The target is an archaeal asymmetrical bis(5'-nucleosyl)-tetraphosphatase, possibly a single domain of the enzyme. The site is an exposed beta strand together with a neighbouring helix and nearby loops, and the binder is an 87-residue minibinder. Every structure and outcome here is a prediction, with no binding measurement behind it.

Target sequence: MEEERSAGAIVFYRAEKILFLILHYSKGHWDFPKGHVEKGETDIAAMLRELKEETGIEDAKIVPKFRETINYFFTENGRKIKKQVVFFLVESGTNNVKLSHEHTDYAWLPYAEAMKKVTFNNARDVLKKAYEFLKQSSLSAFDCKHQ

Starting binder: QSYYNYYGNYNYYIFSWSAALEFLEDKEDEISDEEIEEFIDSFAEGEGIFYLQKEDGGDQIRFDTKQELIDFLKKELEEERERRANQ

Structure prediction before any mutation:
Amino acid sequence: MEEERSAGAIVFYRAEKILFLILHYSKGHWDFPKGHVEKGETDIAAMLRELKEETGIEDAKIVPKFRETINYFFTENGRKIKKQVVFFLVESGTNNVKLSHEHTDYAWLPYAEAMKKVTFNNARDVLKKAYEFLKQSSLSAFDCKHQ
Amino acid sequence: QSYYNYYGNYNYYIFSWSAALEFLEDKEDEISDEEIEEFIDSFAEGEGIFYLQKEDGGDQIRFDTKQELIDFLKKELEEERERRANQ
């Protein structure tokens, strides 16, 4: 069984509400930015490179302690492949997006709308984890400031 | 003050039945309970959430543990064996 690995980002931007970036892929589905991890590349380096290539975003701050992995398998040209996609949670300093040719649209959406927009249940689960993580982090920061 | 389990990766496993049949070379009528359990164990080495996709493009069934997925699939295989036996 061969292995493939991709790295991606759940990207958010702080406006009046937290907004999540969802891309429309030319294949017709809505998902997070992601791409293959190349030989010798760390997961984080791959995620940042792909984010820049797909969206033009360079002002990105990784939220620590968030790492979610999607695992699946498929057969392609007689080859049996196990695929992993690791997702990081990333705050963008800008809402400006310049799409690559591989994507046909994008949206910045609040949580409830982003949950409806993403095509796959695994993406909804990861987004839910990201949103809950951000809420818990905010509560922890608030509690610490009052101590 | 840190939150627990920030060191652990949370895993999501997408188990496609059609992809599994391709991996097992289309042995659906001969798949044993032990074969499916061994396959799931080799596919999913850690804890996580499991989604079963029974048909391409169809709905996904969520399981909170590997064992729940295994138990469900064993039941499905038993029902299939019963259907074939009643032909």

The binder's first strand pairs with the target strand around Asn71, while its helices cover target Phe73. Each trial modifies the baseline, the best design so far. Replaced residues always belong to the binder, and the residues they touch belong to the target.

Trial 1 puts proline in place of Ala19, which rests on target Phe73, and threonine in place of Ile49, which grazes Asp125. The design ranks better and becomes the baseline. Pro19 reaches both Phe73 and Phe74, while Thr49 stays marginal. Proline may steady the start of the first helix, though neither replacement is tested alone.

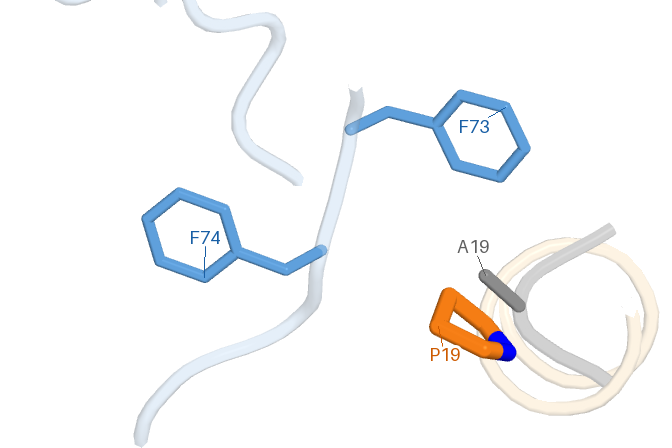
Proline (orange) in place of Ala19 (gray), with target Phe73 and Phe74 (blue). Each close-up shows one of several predicted models, with close polar atoms joined by dashes; the description keeps to bonds found in a majority of the models.

Trial 2 tries arginine in place of Tyr12, which pairs with the target backbone, packs against Glu68, Ile70 and Val126, and hydrogen-bonds to Glu68. It ranks far worse, and no reliable binding arrangement emerges. A flexible, charged side chain is probably a poor substitute for a ring on this partly hydrophobic patch.

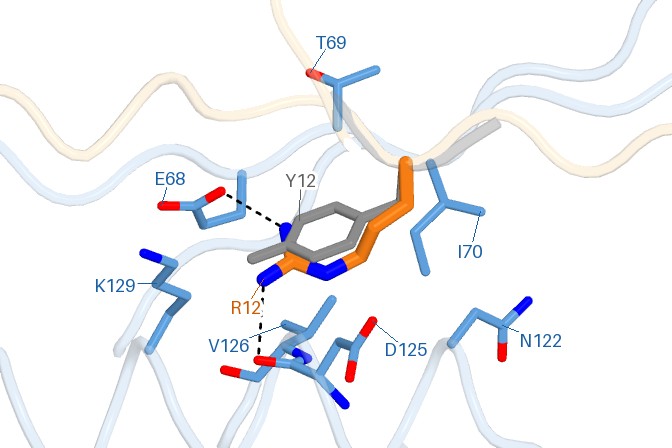
Arginine in place of Tyr12, near target Glu68, Ile70 and Val126.

In trial 3, leucine goes in place of Gly57, a loop residue that only brushes target Phe120. The result ranks better and is carried forward. Leu57 lies against Lys27, His29 and Phe120, likely covering surface that glycine leaves bare. Strand pairing also extends, as binder Ile14 and Ser16 gain backbone bonds to Phe73.

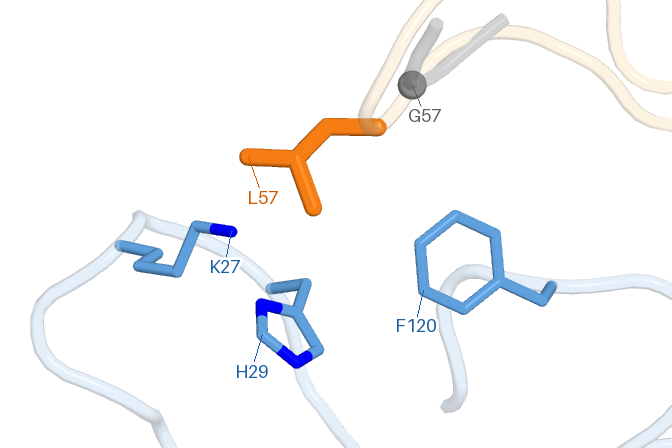
Leucine in place of Gly57, with target Lys27, His29 and Phe120.

Trial 4 combines glutamine in place of Tyr10, tyrosine in place of Ser16 and histidine in place of Gln60. Tyr10 hardly meets the target, Ser16 bonds to the Phe73 backbone, and Gln60 makes hydrogen bonds with Asn121 and Asn122. This design ranks far worse. Tyr16 gives up serine's side-chain bond, and His60 loses the bonds to target backbone. Either loss could matter, since both old side chains seem well matched to their polar partners.

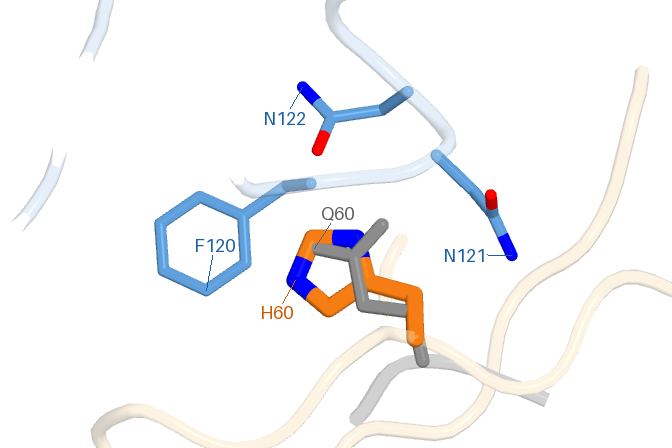
Histidine in place of Gln60, with target Phe120, Asn121 and Asn122.

Trial 5 has alanine in place of Gly8, tryptophan in place of Tyr10 and tryptophan in place of Phe43. The first two old residues make little or no contact, while Phe43 lies on target Asn71, Tyr72, Phe73 and Lys82. The combination ranks better, so all three enter the baseline. Trp43 spans Met1, Phe73, Thr75 and Lys80, whereas Ala8 and Trp10 remain peripheral. The broader ring is a plausible cause, but it is not isolated here.

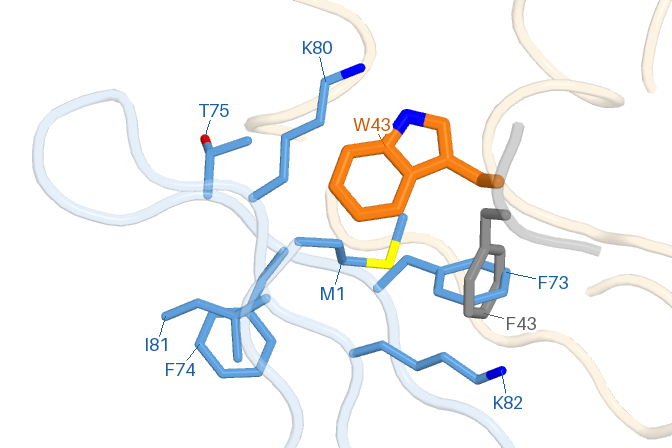
Tryptophan in place of Phe43, with target Met1, Phe73, Thr75 and Lys80.

Trial 6 places isoleucine at Ser16, asparagine at Ser18 and isoleucine at Trp43. The serines bond to target Phe73 and Thr75 respectively, and the tryptophan covers the patch from Met1 to Lys80. The outcome ranks far worse, and the binder shifts position. Both serines' side-chain bonds disappear, and Ile43 keeps only Met1 and Phe73. Lost polar anchors and reduced coverage may both contribute.

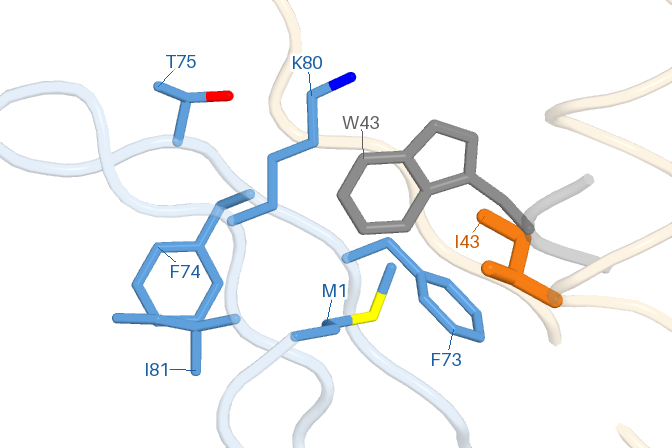
Isoleucine in place of Trp43, near target Met1, Phe73, Thr75 and Lys80.

Trial 7 tests leucine in place of Pro19, now resting on target Phe74 and Thr75. It ranks about the same, and proline stays. Leu19 touches Phe73 and Lys80 instead, while binder Glu22 loses its bond to Thr75. The gains and losses appear to balance.

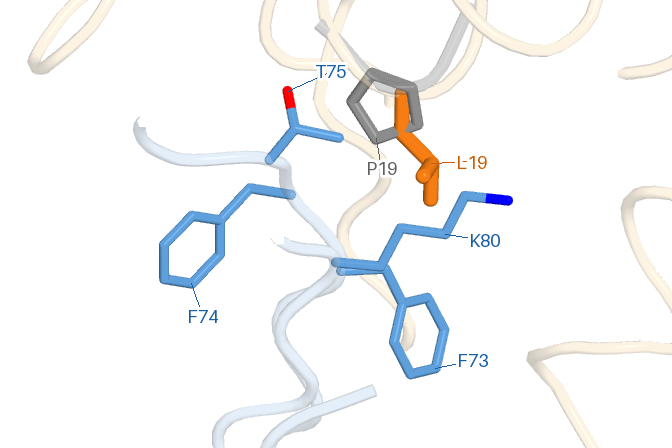
Leucine in place of Pro19, with target Phe73, Phe74, Thr75 and Lys80.

Trial 8 brings glutamine in place of Tyr7, which skims target Glu68. The ranking is essentially unchanged, and so is the baseline. Gln7 leans on Arg67, but this outlying contact seems to count for little.

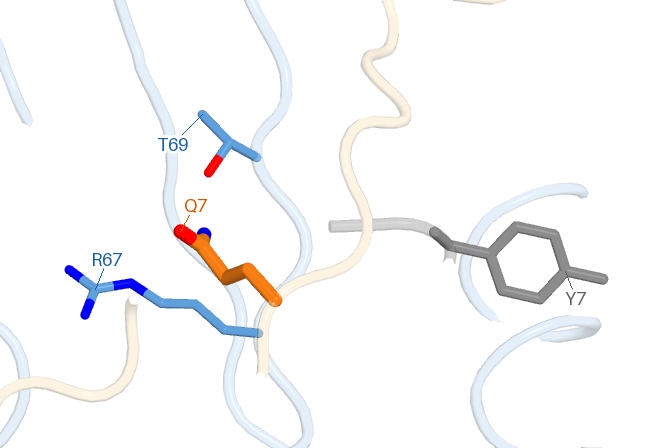
Glutamine in place of Tyr7, with the old binder laid onto the new pose near target Arg67 and Thr69.

Trial 9 uses phenylalanine in place of Trp43, the residue covering target Met1, Phe73, Thr75 and Lys80, and methionine in place of Leu52, which has no lasting contact. The pair ranks worse. Phe43 retains only Phe73, suggesting that a smaller ring covers too little, although Met52 could also affect the binder's fold.

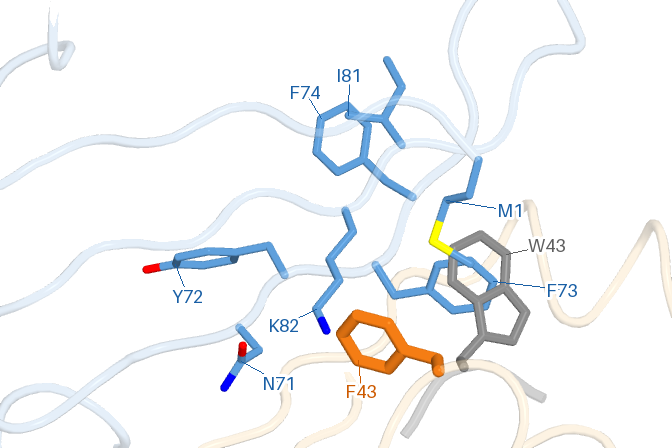
Phenylalanine in place of Trp43, near target Met1 and Phe73.

Trial 10 makes three replacements: valine in place of Pro19, leucine in place of Trp43 and tyrosine in place of Gln60. The first two old residues flank target Thr75, and the glutamine bonds to Asn121 and Asn122. Together they rank far worse. Val19 touches Phe73 and Thr75, Leu43 misses Thr75 and Lys80, and Tyr60 loses all of glutamine's side-chain bonds. The losses at 43 and 60 are the likelier causes.

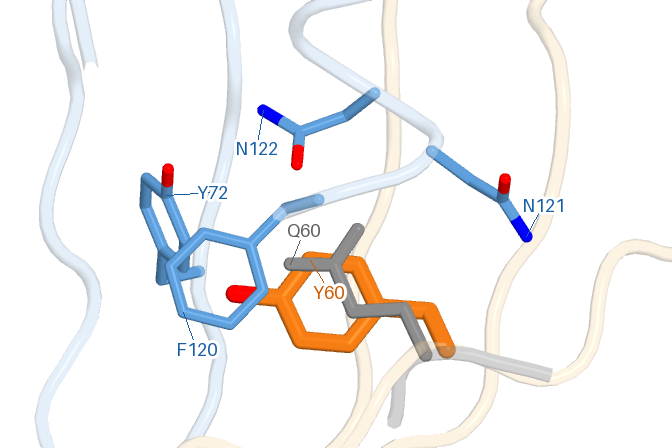
Tyrosine in place of Gln60, with target Phe120, Asn121 and Asn122.

Trial 11 introduces leucine in place of Glu22, which packs and hydrogen-bonds with target Thr75. This single replacement ranks far worse. Leu22 finds no stable contact, and binder Ser18 also lets go of Thr75. Glutamate probably supports a small polar network that a hydrocarbon cannot join.

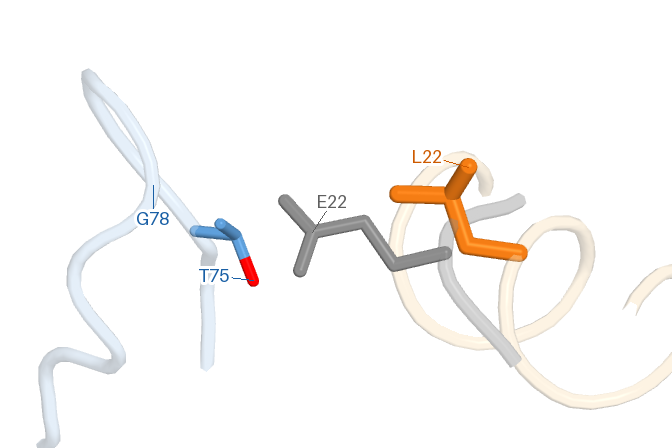
Leucine in place of Glu22, near target Thr75 and Gly78.

Trial 12 sets lysine in place of Trp10, phenylalanine in place of Tyr12 and valine in place of Leu57. Trp10 grazes target Lys129, Tyr12 bonds to Glu68, and Leu57 covers Lys27, His29 and Phe120. The design ranks worse. Lys10 stays peripheral, Phe12 still packs on Ile70 and Val126 but lacks the hydroxyl for Glu68, and Val57 reaches only Lys27. The missing bond and shorter reach may share responsibility.

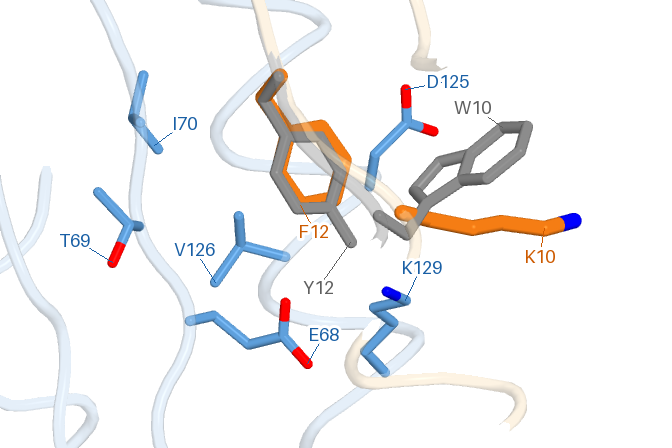
Phenylalanine in place of Tyr12 and lysine in place of Trp10, near target Glu68, Ile70, Val126 and Lys129.

Trial 13 involves leucine in place of Ile14, methionine in place of Gln53 and phenylalanine in place of Leu57. Ile14 nestles among target Ile70, Tyr72 and Asn122, while Gln53 brushes the Phe120 that Leu57 packs against. Again compared with the baseline, it ranks worse. Phe57 keeps leucine's partners and Met53 has none. Leu14 preserves strand pairing but packs only on Tyr72, so isoleucine's shape may fit better.

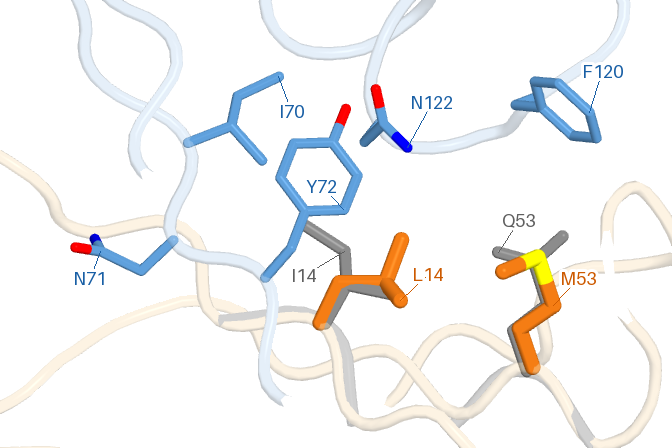
Leucine in place of Ile14 and methionine in place of Gln53, near target Ile70, Tyr72, Phe120 and Asn122.

Trial 14 has only valine in place of Trp43, which bridges target Met1, Phe73, Thr75 and Lys80. It ranks far worse. Val43 holds just Met1 and Phe73, and binder Ser16, Ser18 and Glu22 each lose a hydrogen bond. The large ring apparently helps seat the whole neighbourhood.

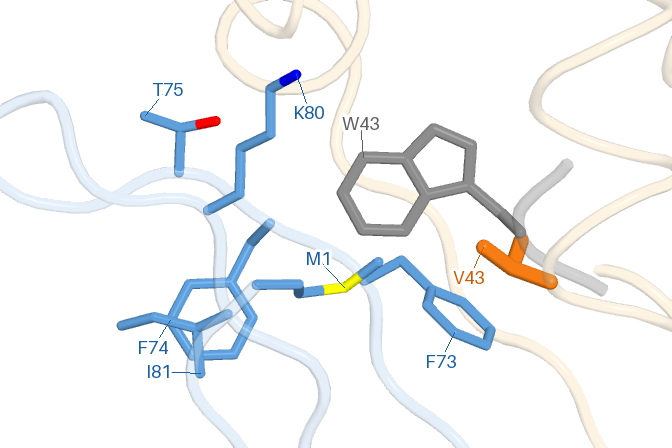
Valine in place of Trp43, near target Met1, Phe73, Thr75 and Lys80.

Trial 15 pairs valine in place of Ile14, which packs on target Ile70, Tyr72 and Asn122, with glutamate in place of Tyr51, which lies on Asn121 and Asn122 and bonds to Asp125. The result ranks far worse, with no dependable model of the complex. Valine may underfill its space, and glutamate may repel Asp125.

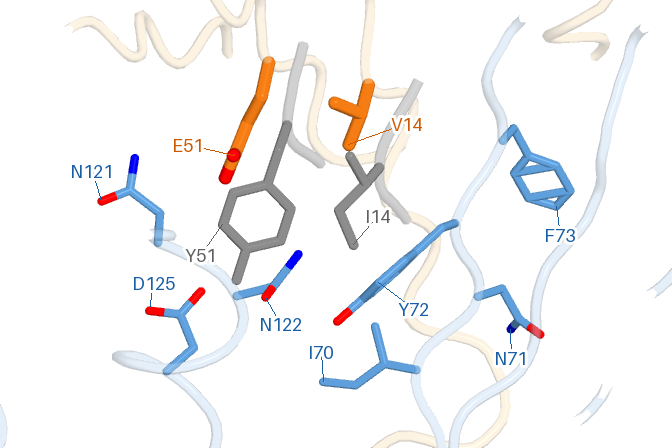
Valine in place of Ile14 and glutamate in place of Tyr51, near target Ile70, Tyr72, Asn122 and Asp125.

Trial 16 takes isoleucine in place of Tyr13, asparagine in place of Ser18 and aspartate in place of Tyr51. The old residues meet target Asn71 and Phe73, Thr75, and the helix around Asp125, respectively. This too ranks far worse, and the binder's placement is uncertain. An acid beside Asp125 is again suspect, but there are no trustworthy contacts to separate the three effects.

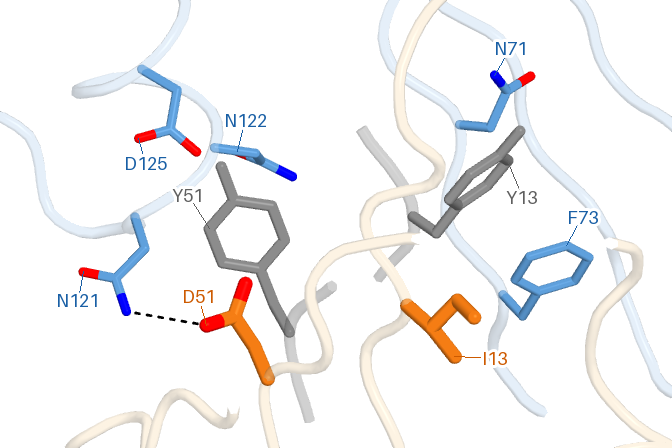
Aspartate in place of Tyr51 and isoleucine in place of Tyr13, near target Asn71, Phe73 and Asp125.

The best design is the one from trial 5, carrying Ala8, Trp10, Pro19, Trp43, Thr49 and Leu57. It ranks far better than the start, and its interface is predicted with confidence.

Final binder: QSYYNYYANWNYYIFSWSPALEFLEDKEDEISDEEIEEFIDSWAEGEGTFYLQKEDLGDQIRFDTKQELIDFLKKELEEERERRANQ

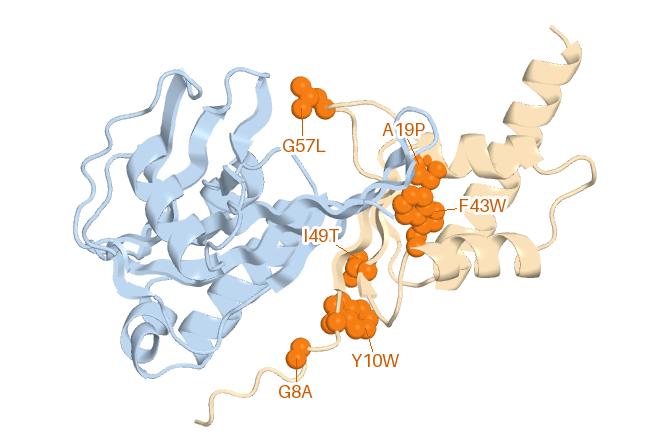
The final complex, with the target pale blue, the binder pale orange and side chains that differ from the start as orange spheres.

The predictions favor a binder strand paired with target Asn71 and Phe73, with an aromatic ring at binder position 12, preferably tyrosine, and probably isoleucine at 14. Around target Phe73 and Thr75, they favor a broad tryptophan at 43 and hydrogen bonding from Glu22, likely aided by the small serines at 16 and 18. On the other side, leucine at 57 covers target Lys27, His29 and Phe120, while binder Tyr51, Gln60 and Arg62 supply polar partners for the helix from Asn121 to Asp125.

Positions 7 and 19 tolerate the single replacements tried. The clearest things to avoid are arginine at 12, leucine at 22 and a small side chain at 43. Acids at 51 and rings at 60 also look unfavorable, though that evidence comes only from combined replacements.